The starting design is a 75-residue minibinder modelled against GlcG protein from Phenylobacterium sp. Root700, possibly a single domain of it. It lays its first helix against a target helix and runs its third strand alongside a target strand. All structures and effects described here are computed, and none has been confirmed by experiment.

Target sequence: MSMIEATALGLSFGLARRLAASVLEHARATQLPPMTVAVLDAGGHPITLDREDGASILRPRMAIGKAYAALALGTSSRVVAEMALERPVFVSALAAMTENFTPSAGGGAGVVG

Starting binder sequence: MTYKEKLIFIFREAKKIMPESKAKAMVNAKEGSAAINFYDENGIIVLFIPIQMPEGEEEEDEDEEDGYVEIDLNQ

Backbone model:
């Protein structure tokens, strides 16, 4: 079973853990500054959050809101606008279910140096 | 470390673990934000790693497309 197939079957914790560990191990091997690595699920909720000693904390609220909006669409704001022309009820329902949704929002919690 | 360096670093680590993965580096240049998105074989996102960009004073380009755009980091 491939790692992508395992993730599609809801086995994302193991994958997220391996991704974060691989990043942090390589960062230590190459002596980069301390890092915080966050791996989020499709809904923008943390699966893993690893903060090395001395790493910057994730900026709250704004980072989560922007990450959630970017993930919820999975595409550009242009694609969302096109969906609204074809599927206005769907886009309106999505916006109502995501309090922090904004078509132009982006960026969020993640790797910090 | 710049956000582009972080994108490359994270993307290369992801490819080591999932060489067949549909990992994409996504950047919203207008908002100054980035992420590495991971997709299944059906094109559905399954997880992502957001990348925090340092706050900058760079002027936004009015001609830049709003939203997340993929950057090709494959070689």
């Amino acid at each position: 079973m491939s790692m992508i197939e395992a993730t599609a079957l809801g086995l994302s914790f193991g994958l997220a853990r391996r991704l974060a560990a691989s990043v942090l191990e390589h960062a230590r091997a190459t002596q980069l500054p301390p890092m915080t690595v966050a791996v989020l699920d499709a809904g923008g909720h943390p699966i893993t959050l690893d903060r090395e000693d001395g790493a910057s904390i994730l900026r709250p609220r704004m980072a989560i809101g922007k990450a959630y909006a970017a993930l919820a669409l999975g595409t550009s704001s242009r694609v969302v606008a096109e969906m609204a022309l074809e599927r206005p009820v769907f886009v309106s329902a999505l916006a109502a279910m995501t309090e922090n949704f904004t078509p132009s929002a982006g960026g969020g919690a993640g790797v910090v140096g | 470390m710049t956000y582009k360096e972080k994108l490359i670093f994270i993307f290369r680590e992801a490819k080591k673990i999932m060489p067949e993965s549909k990992a994409k580096a996504m950047v919203n240049a207008k908002e100054g934000s980035a992420a590495i998105n991971f997709y299944d074989e059906n094109g559905i996102i399954v997880l992502f790693i957001p990348i925090q960009m340092p706050e900058g004073e760079e002027e936004e380009d009015e001609d830049e497309e709003d939203g997340y755009v993929e950057i090709d980091l494959n070689q």

On the binder's helix, Phe9, Ile10 and Ile17 cover a stretch of the target that includes Leu19, Val23 and His26. On its strand, Leu47 and Ile49 rest against target Val39, and Phe48 forms a backbone hydrogen bond with target Leu40. Each variant is built on the best design so far and compared with it, and mutations are carried forward only when predicted binding improves.

The first variant changes binder Lys6 to Met. The lysine lies against target Val111 and hydrogen-bonds to its backbone. The mutation is predicted to weaken binding, and the variant cannot be placed on the target with confidence. Methionine has a similar length but no hydrogen bond donor in its side chain, so the loss of the polar tip is a plausible cause.

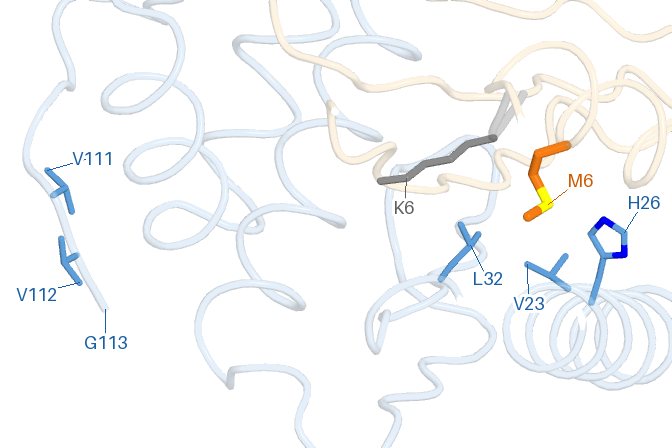
Binder Lys6 to Met near target Leu32 and Val111, with the old side chain in gray, the new one in orange and target residues in blue. Throughout, dashed lines are the polar contacts of just the one model drawn; the text follows the consensus of the predictions, so the two can differ.

Binder Met18, in the loop after the first helix, touches target Met3, Leu15 and Leu19. When it is changed to Leu, predicted affinity stays about level. Leucine keeps Met3 and Leu15 but loses Leu19, a contact that appears dispensable at this position.

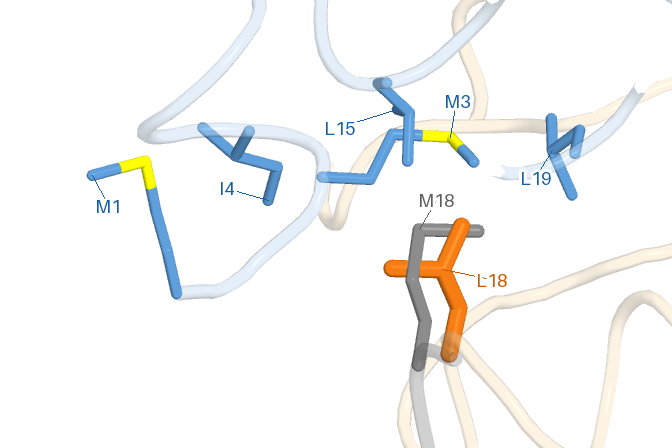
Binder Met18 to Leu, with target Met3, Leu15 and Leu19.

Next come binder Glu20 to Met, Phe38 to Trp and Gln52 to Tyr together. Glu20 only grazes target Ser2 and Met3, Phe38 rests on target Leu19, and Gln52 touches target Ala109 and hydrogen-bonds to the backbone of Arg59. Computed binding is essentially unchanged, although the binder adopts a different pose. Met20 finds no lasting partner, Trp38 stays on Leu19, and Tyr52 leans on Arg59 without the hydrogen bond. Their individual effects cannot be separated.

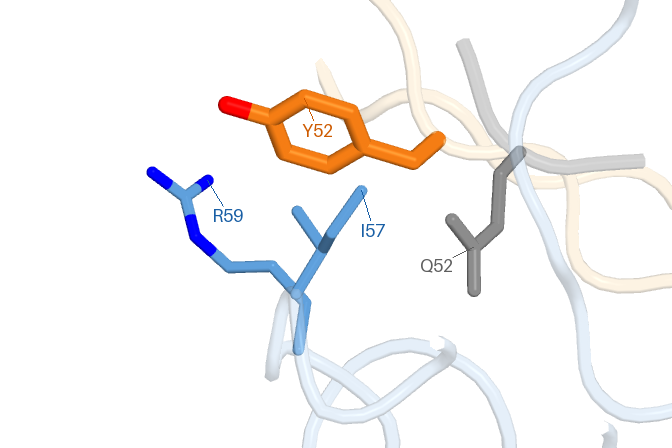
Binder Gln52 to Tyr near target Ile57 and Arg59, with the old binder laid onto the new pose.

Binder Ile45 to Leu alters a loop residue that contacts target Ala42 and Leu71. The swap is expected to leave affinity much as it was. In a shifted pose, leucine keeps Ala42 and trades Leu71 for Ala72. Binder Glu13 gains a hydrogen bond to target His26 while binder Phe48 loses target Ala67, so the changes may offset one another.

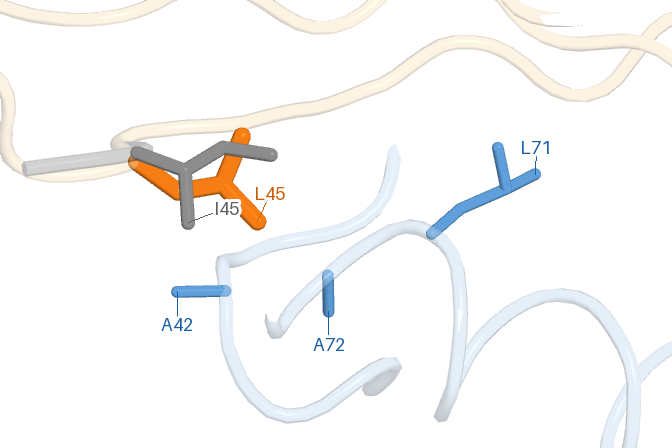
Binder Ile45 to Leu, with target Ala42, Leu71 and Ala72.

Another variant combines binder Ile17 to Val, Asp40 to Glu and Ile45 to Phe. On the target, Ile17 covers Arg18, Leu19 and Ser22, Asp40 touches Ile4, and Ile45 meets Ala42 and Leu71. Predicted affinity falls sharply, and no reliable pose emerges. A shorter side chain at 17 could loosen the helix contact, or larger ones at 40 and 45 could crowd the interface, but no single mutation can be blamed.

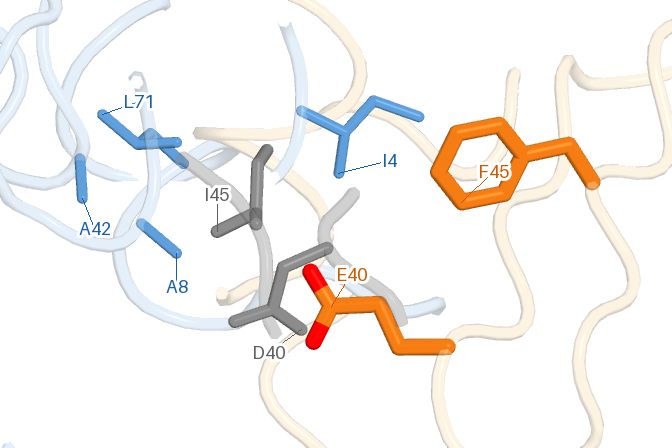
Binder Ile45 to Phe and Asp40 to Glu near target Ile4, Ala42 and Leu71, with the variant laid onto the earlier design's pose.

Binder Pro50 to Asn, Glu65 to Val and Tyr68 to His are then tried together. Pro50, in the third strand, sits against target Ala38, Leu40 and Gly108. Glu65 has no stable contact, and Tyr68 touches target Ala70. The combination is predicted to strengthen binding greatly and becomes the best design so far.

Asn50 keeps the contact with Leu40 and forms a backbone hydrogen bond with Ala38, while neither Val65 nor His68 holds on to the target. The pose shifts, bringing binder Lys6 against target Thr30 and Leu32 with a hydrogen bond to the Thr30 backbone, and moving binder Met1 and Phe9 off Leu32. Asparagine has the backbone NH that proline lacks, which may help the strands pair, though this variant alone cannot assign the credit.

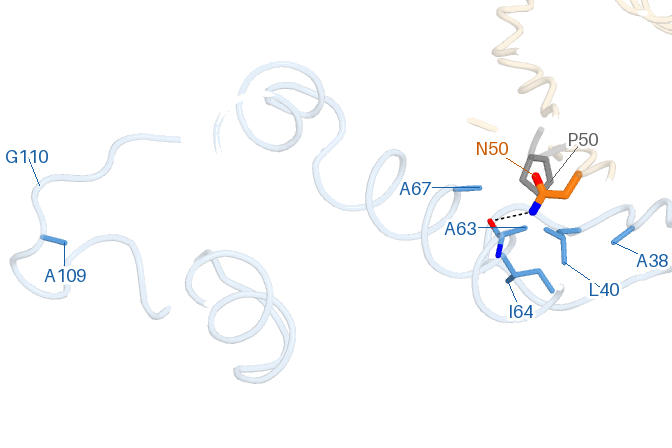
Binder Pro50 to Asn, with target Ala38, Leu40, Ala63 and Ala67.

Changing binder Asn50 back to Pro, with Val65 and His68 retained, tests the residue that pairs with target Ala38 and touches Leu40. Computed binding goes down steeply. Proline still touches Leu40, but the backbone bond disappears, the pose shifts, and binder Lys6 loses its hold on target Thr30 and Leu32. This singles out Asn50 as important to the preceding gain, probably because it helps seat the strand in this design. The asparagine stays.

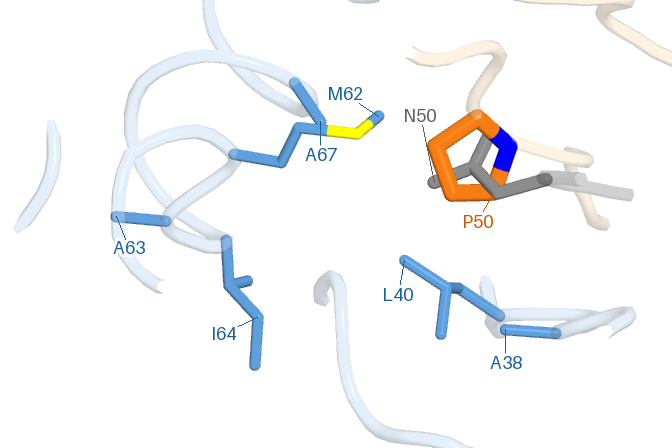
Binder Asn50 to Pro, with target Ala38, Leu40 and Ala63.

Binder Ala14, on the first helix, only brushes target Leu19, Ser22 and Val23. Mutating it to Leu makes little difference to predicted affinity. The larger side chain does reach Leu19 and Val23, and binder Met18 and Phe48 gain contacts with target Leu19 and Tyr68, respectively. The contacts do not explain why this extra packing brings no benefit.

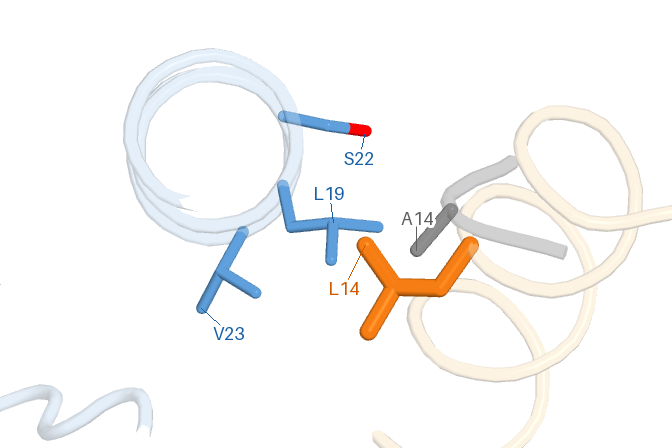
Binder Ala14 to Leu, with target Leu19, Ser22 and Val23.

Binder Pro54 to Glu changes a residue just past the third strand that makes only glancing contact with target Pro34 and Ser56. The mutation is expected to enhance affinity and is carried forward, joining Asn50, Val65 and His68 in the best design so far.

With a shift in pose, Glu54 settles against Pro34 and forms a backbone hydrogen bond with it. It also hydrogen-bonds to the backbone of Ser56 and engages target Arg59 through both its own backbone and a salt bridge. The likely explanation is that removing the proline ring frees the main chain to extend the pairing, while the carboxylate complements the positively charged arginine.

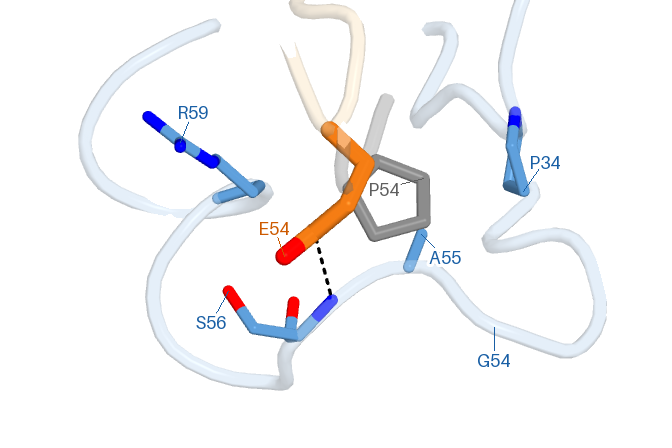
Binder Pro54 to Glu, with target Pro34, Ser56 and Arg59.

Binder Phe9 now lies on target His26 and Thr30. With Phe9 changed to Tyr, computed binding holds steady. Tyrosine keeps the same partners, suggesting that the ring does the work and the added hydroxyl contributes little.

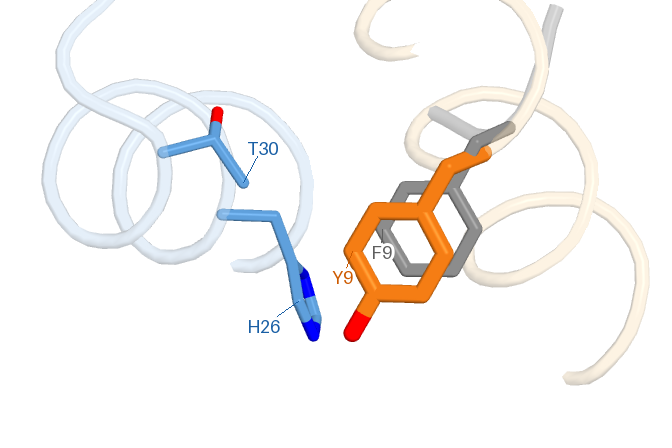
Binder Phe9 to Tyr, with target His26 and Thr30.

Binder Met18 to Lys puts a charge where the side chain meets target Met3, Leu15 and Leu19. Predicted affinity scarcely moves. Of these partners, lysine retains only Leu15. Elsewhere, binder Gln52 gains a hydrogen bond to target Arg59, while binder Ser21 and Glu55 lose contacts. Since leucine is also tolerated here, position 18 seems not to depend on covering the whole nonpolar patch.

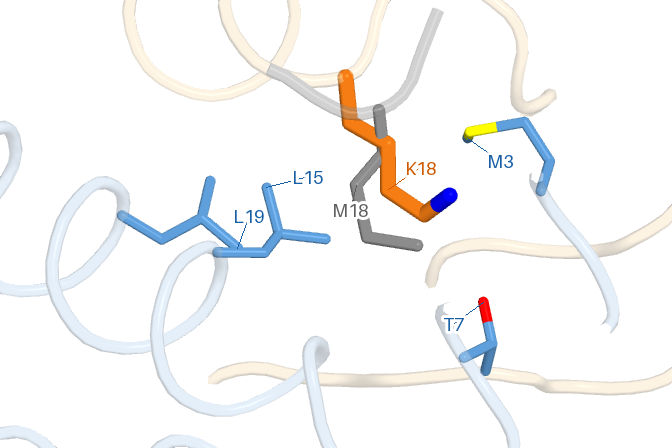
Binder Met18 to Lys, with target Met3, Leu15 and Leu19.

The next variant carries binder Leu7 to Phe, Val46 to Ala and His68 to Phe. Leu7 rests on target Leu32, Val46 skims target Ile4, Thr7, Asp41 and Ala42, and His68 is only loosely in touch with target Ser76. Together they are predicted to leave binding about the same. Phe7 keeps Leu32 and adds target Met35, Ala46 meets target Met3, and Phe68 spreads across target Ser77, Arg78, Ala81, Gly107 and Gly108. Losses elsewhere, including binder Leu47 against target Leu19, may cancel the value of this broader contact.

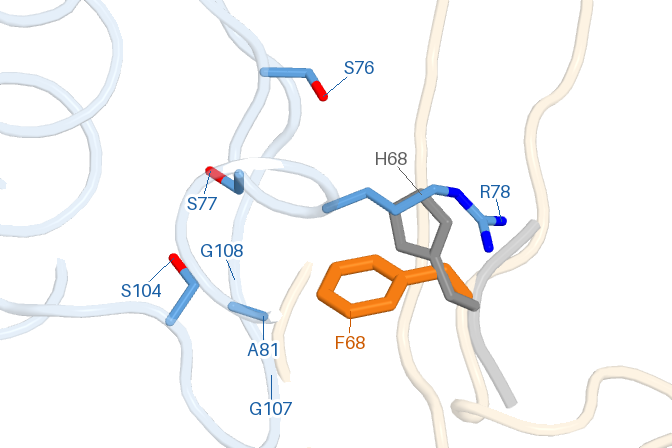
Binder His68 to Phe, with target Ser77, Arg78, Ala81, Gly107 and Gly108.

Binder Lys6 to Asn replaces the side chain that now lies along target Thr30 and Leu32 and hydrogen-bonds to the Thr30 backbone. Predicted affinity falls. Asparagine touches both residues but does not make the hydrogen bond. Its binder neighbors Leu7 and Phe9 also lose contacts, and a new salt bridge from binder Glu31 to target Lys66 does not compensate. Taken with the methionine result, this suggests that position 6 needs both length and a hydrogen bond donor.

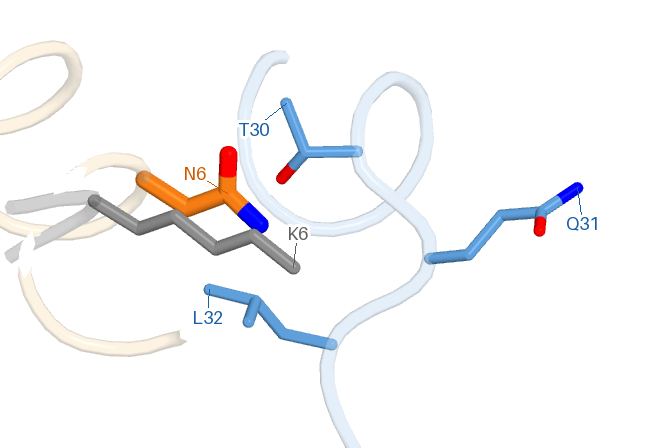
Binder Lys6 to Asn, with target Thr30, Gln31 and Leu32.

Next door, binder Leu7 sits against target Leu32. Changing Leu7 to Met is expected to reduce affinity. Methionine makes only faint contact with Leu32, and new interactions elsewhere, including the same Glu31 salt bridge, do not make up the difference. Firm packing on Leu32 appears to matter, which fits the earlier tolerated variant in which Phe7 preserves it.

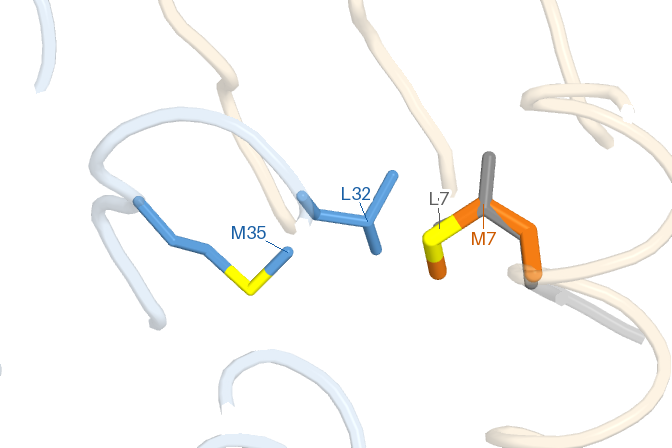
Binder Leu7 to Met, with target Leu32 and Met35.

Binder Asp66, in a loop, forms a salt bridge with target Arg78. Lengthening it to Glu leaves computed binding roughly where it was. The glutamate has no persistent contact with the target, so the salt bridge probably contributes little, as is common for charge pairs on flexible, exposed loops.

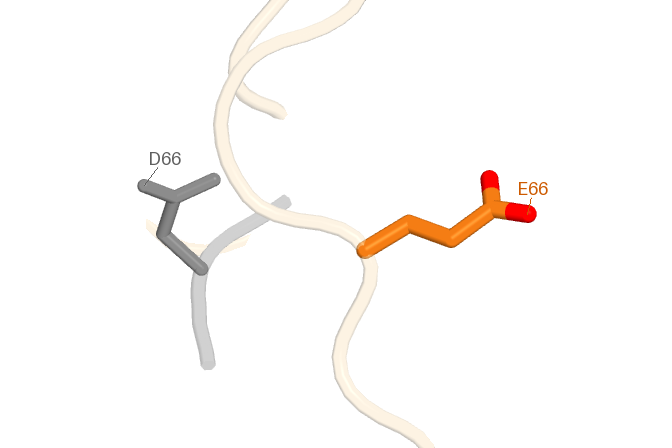
Binder Asp66 to Glu, with the old binder laid onto the new pose and no target residue near enough to be drawn.

Binder Phe48 to Ala, Asn50 to Pro and Gln52 to Glu all fall on one face of the third strand. Their backbones pair with target Leu40, Ala38 and Thr36, respectively. Phe48 also contacts target Leu40, Gly44, Ala67 and Leu71, Asn50 touches target Ala63 and hydrogen-bonds to its backbone, and Gln52 leans on target Arg59. Predicted affinity is about unchanged.

The backbone pairing survives at each position, although Ala48 gives up the ring's packing. Pro50 nestles among Ala38, Leu40, Ala63 and Ala67, and Glu52 forms salt bridges with target Arg59 and Lys66. Proline at 50, so costly earlier, is thus tolerated in this setting, where it can still accept a hydrogen bond through its carbonyl. Glu54 and the new salt bridges may hold the strand in place, but their roles are not isolated.

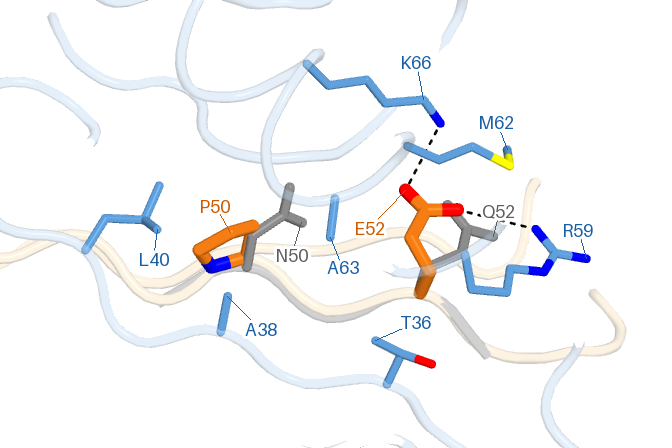
Binder Gln52 to Glu and Asn50 to Pro, with target Ala38, Arg59, Ala63 and Lys66.

Binder Glu20 to Phe, Met53 to Arg and Glu55 to Val are introduced together. Glu20 hydrogen-bonds to target Ser2, Met53 lies among target Leu32, Pro33 and Met35, and Glu55 touches Pro33. The set is predicted to weaken binding severely, and the binder no longer has a dependable pose. Placing a charged arginine in the nonpolar site of Met53 is a plausible cause, though the other mutations may share the blame.

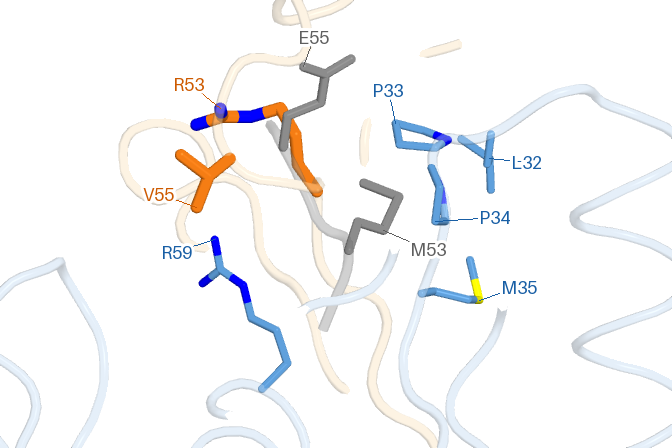
Binder Met53 to Arg and Glu55 to Val near target Leu32, Pro33 and Met35, with the variant laid onto the earlier design's pose.

Binder Ile45 to Trp enlarges a residue that now touches only target Ala42. Computed binding shows no real change. The pose shifts and the tryptophan reaches target Ala72 and Met83 instead, while binder Phe48 loses target Gly44. Position 45 seems able to accommodate bulk, so size alone is an unconvincing explanation for the earlier loss in the variant containing Phe45.

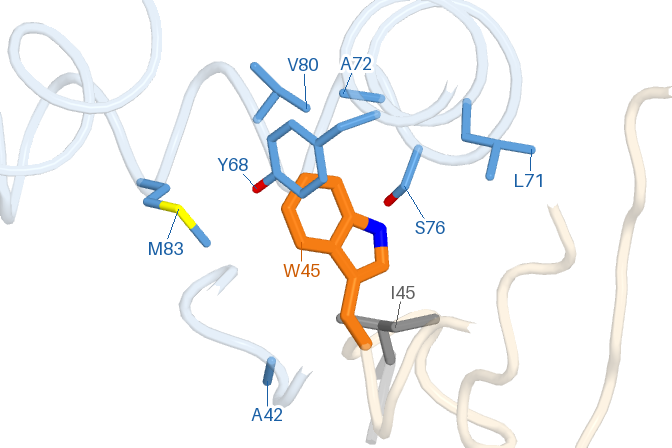
Binder Ile45 to Trp, with target Ala42, Ala72 and Met83.

The best design overall carries binder Pro50 to Asn, Pro54 to Glu, Glu65 to Val and Tyr68 to His. Its predicted binding is far stronger than that of the starting design, and its interface is modelled with confidence.

Final binder sequence: MTYKEKLIFIFREAKKIMPESKAKAMVNAKEGSAAINFYDENGIIVLFINIQMEEGEEEEDEDEVDGHVEIDLNQ

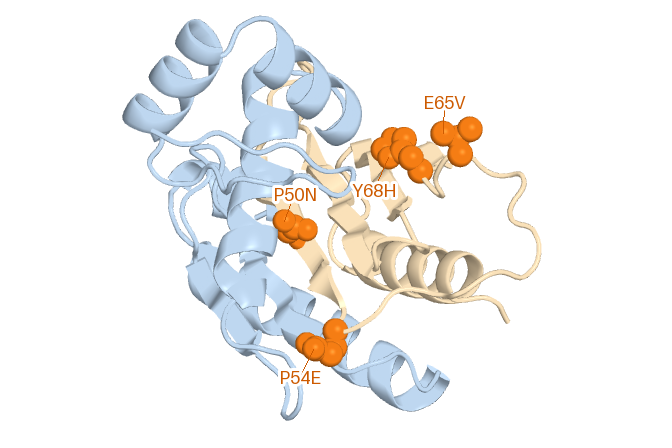
The final complex, with the target in pale blue, the binder in pale orange and the side chains that differ from the start as orange spheres.

Against this target, the predictions favor a binder strand whose positions 48, 50, 52 and 54 pair through the backbone with target Leu40, Ala38, Thr36 and Pro34. Asparagine suits position 50, and glutamate suits position 54, where it meets target Arg59. Proline is best avoided at both, although it is tolerated at 50 when neighboring residues also change. In the final model, nonpolar binder side chains at 47, 49, 51 and 53 cover a surface running from target Leu15 and Val39 to Leu32 and Met35, and they are safest kept nonpolar.

On the binder's helix, the predictions favor lysine at 6, long enough to hydrogen-bond to the target Thr30 backbone, over methionine or asparagine. Position 7 wants a side chain that presses firmly on target Leu32, as leucine does and methionine does not, and either phenylalanine or tyrosine serves at 9 against target His26. Binder positions 14, 18, 45 and 66 accept the single substitutions tried without predicted gain, so added bulk or contact at these sites appears less useful than a well-paired strand and a well-anchored helix.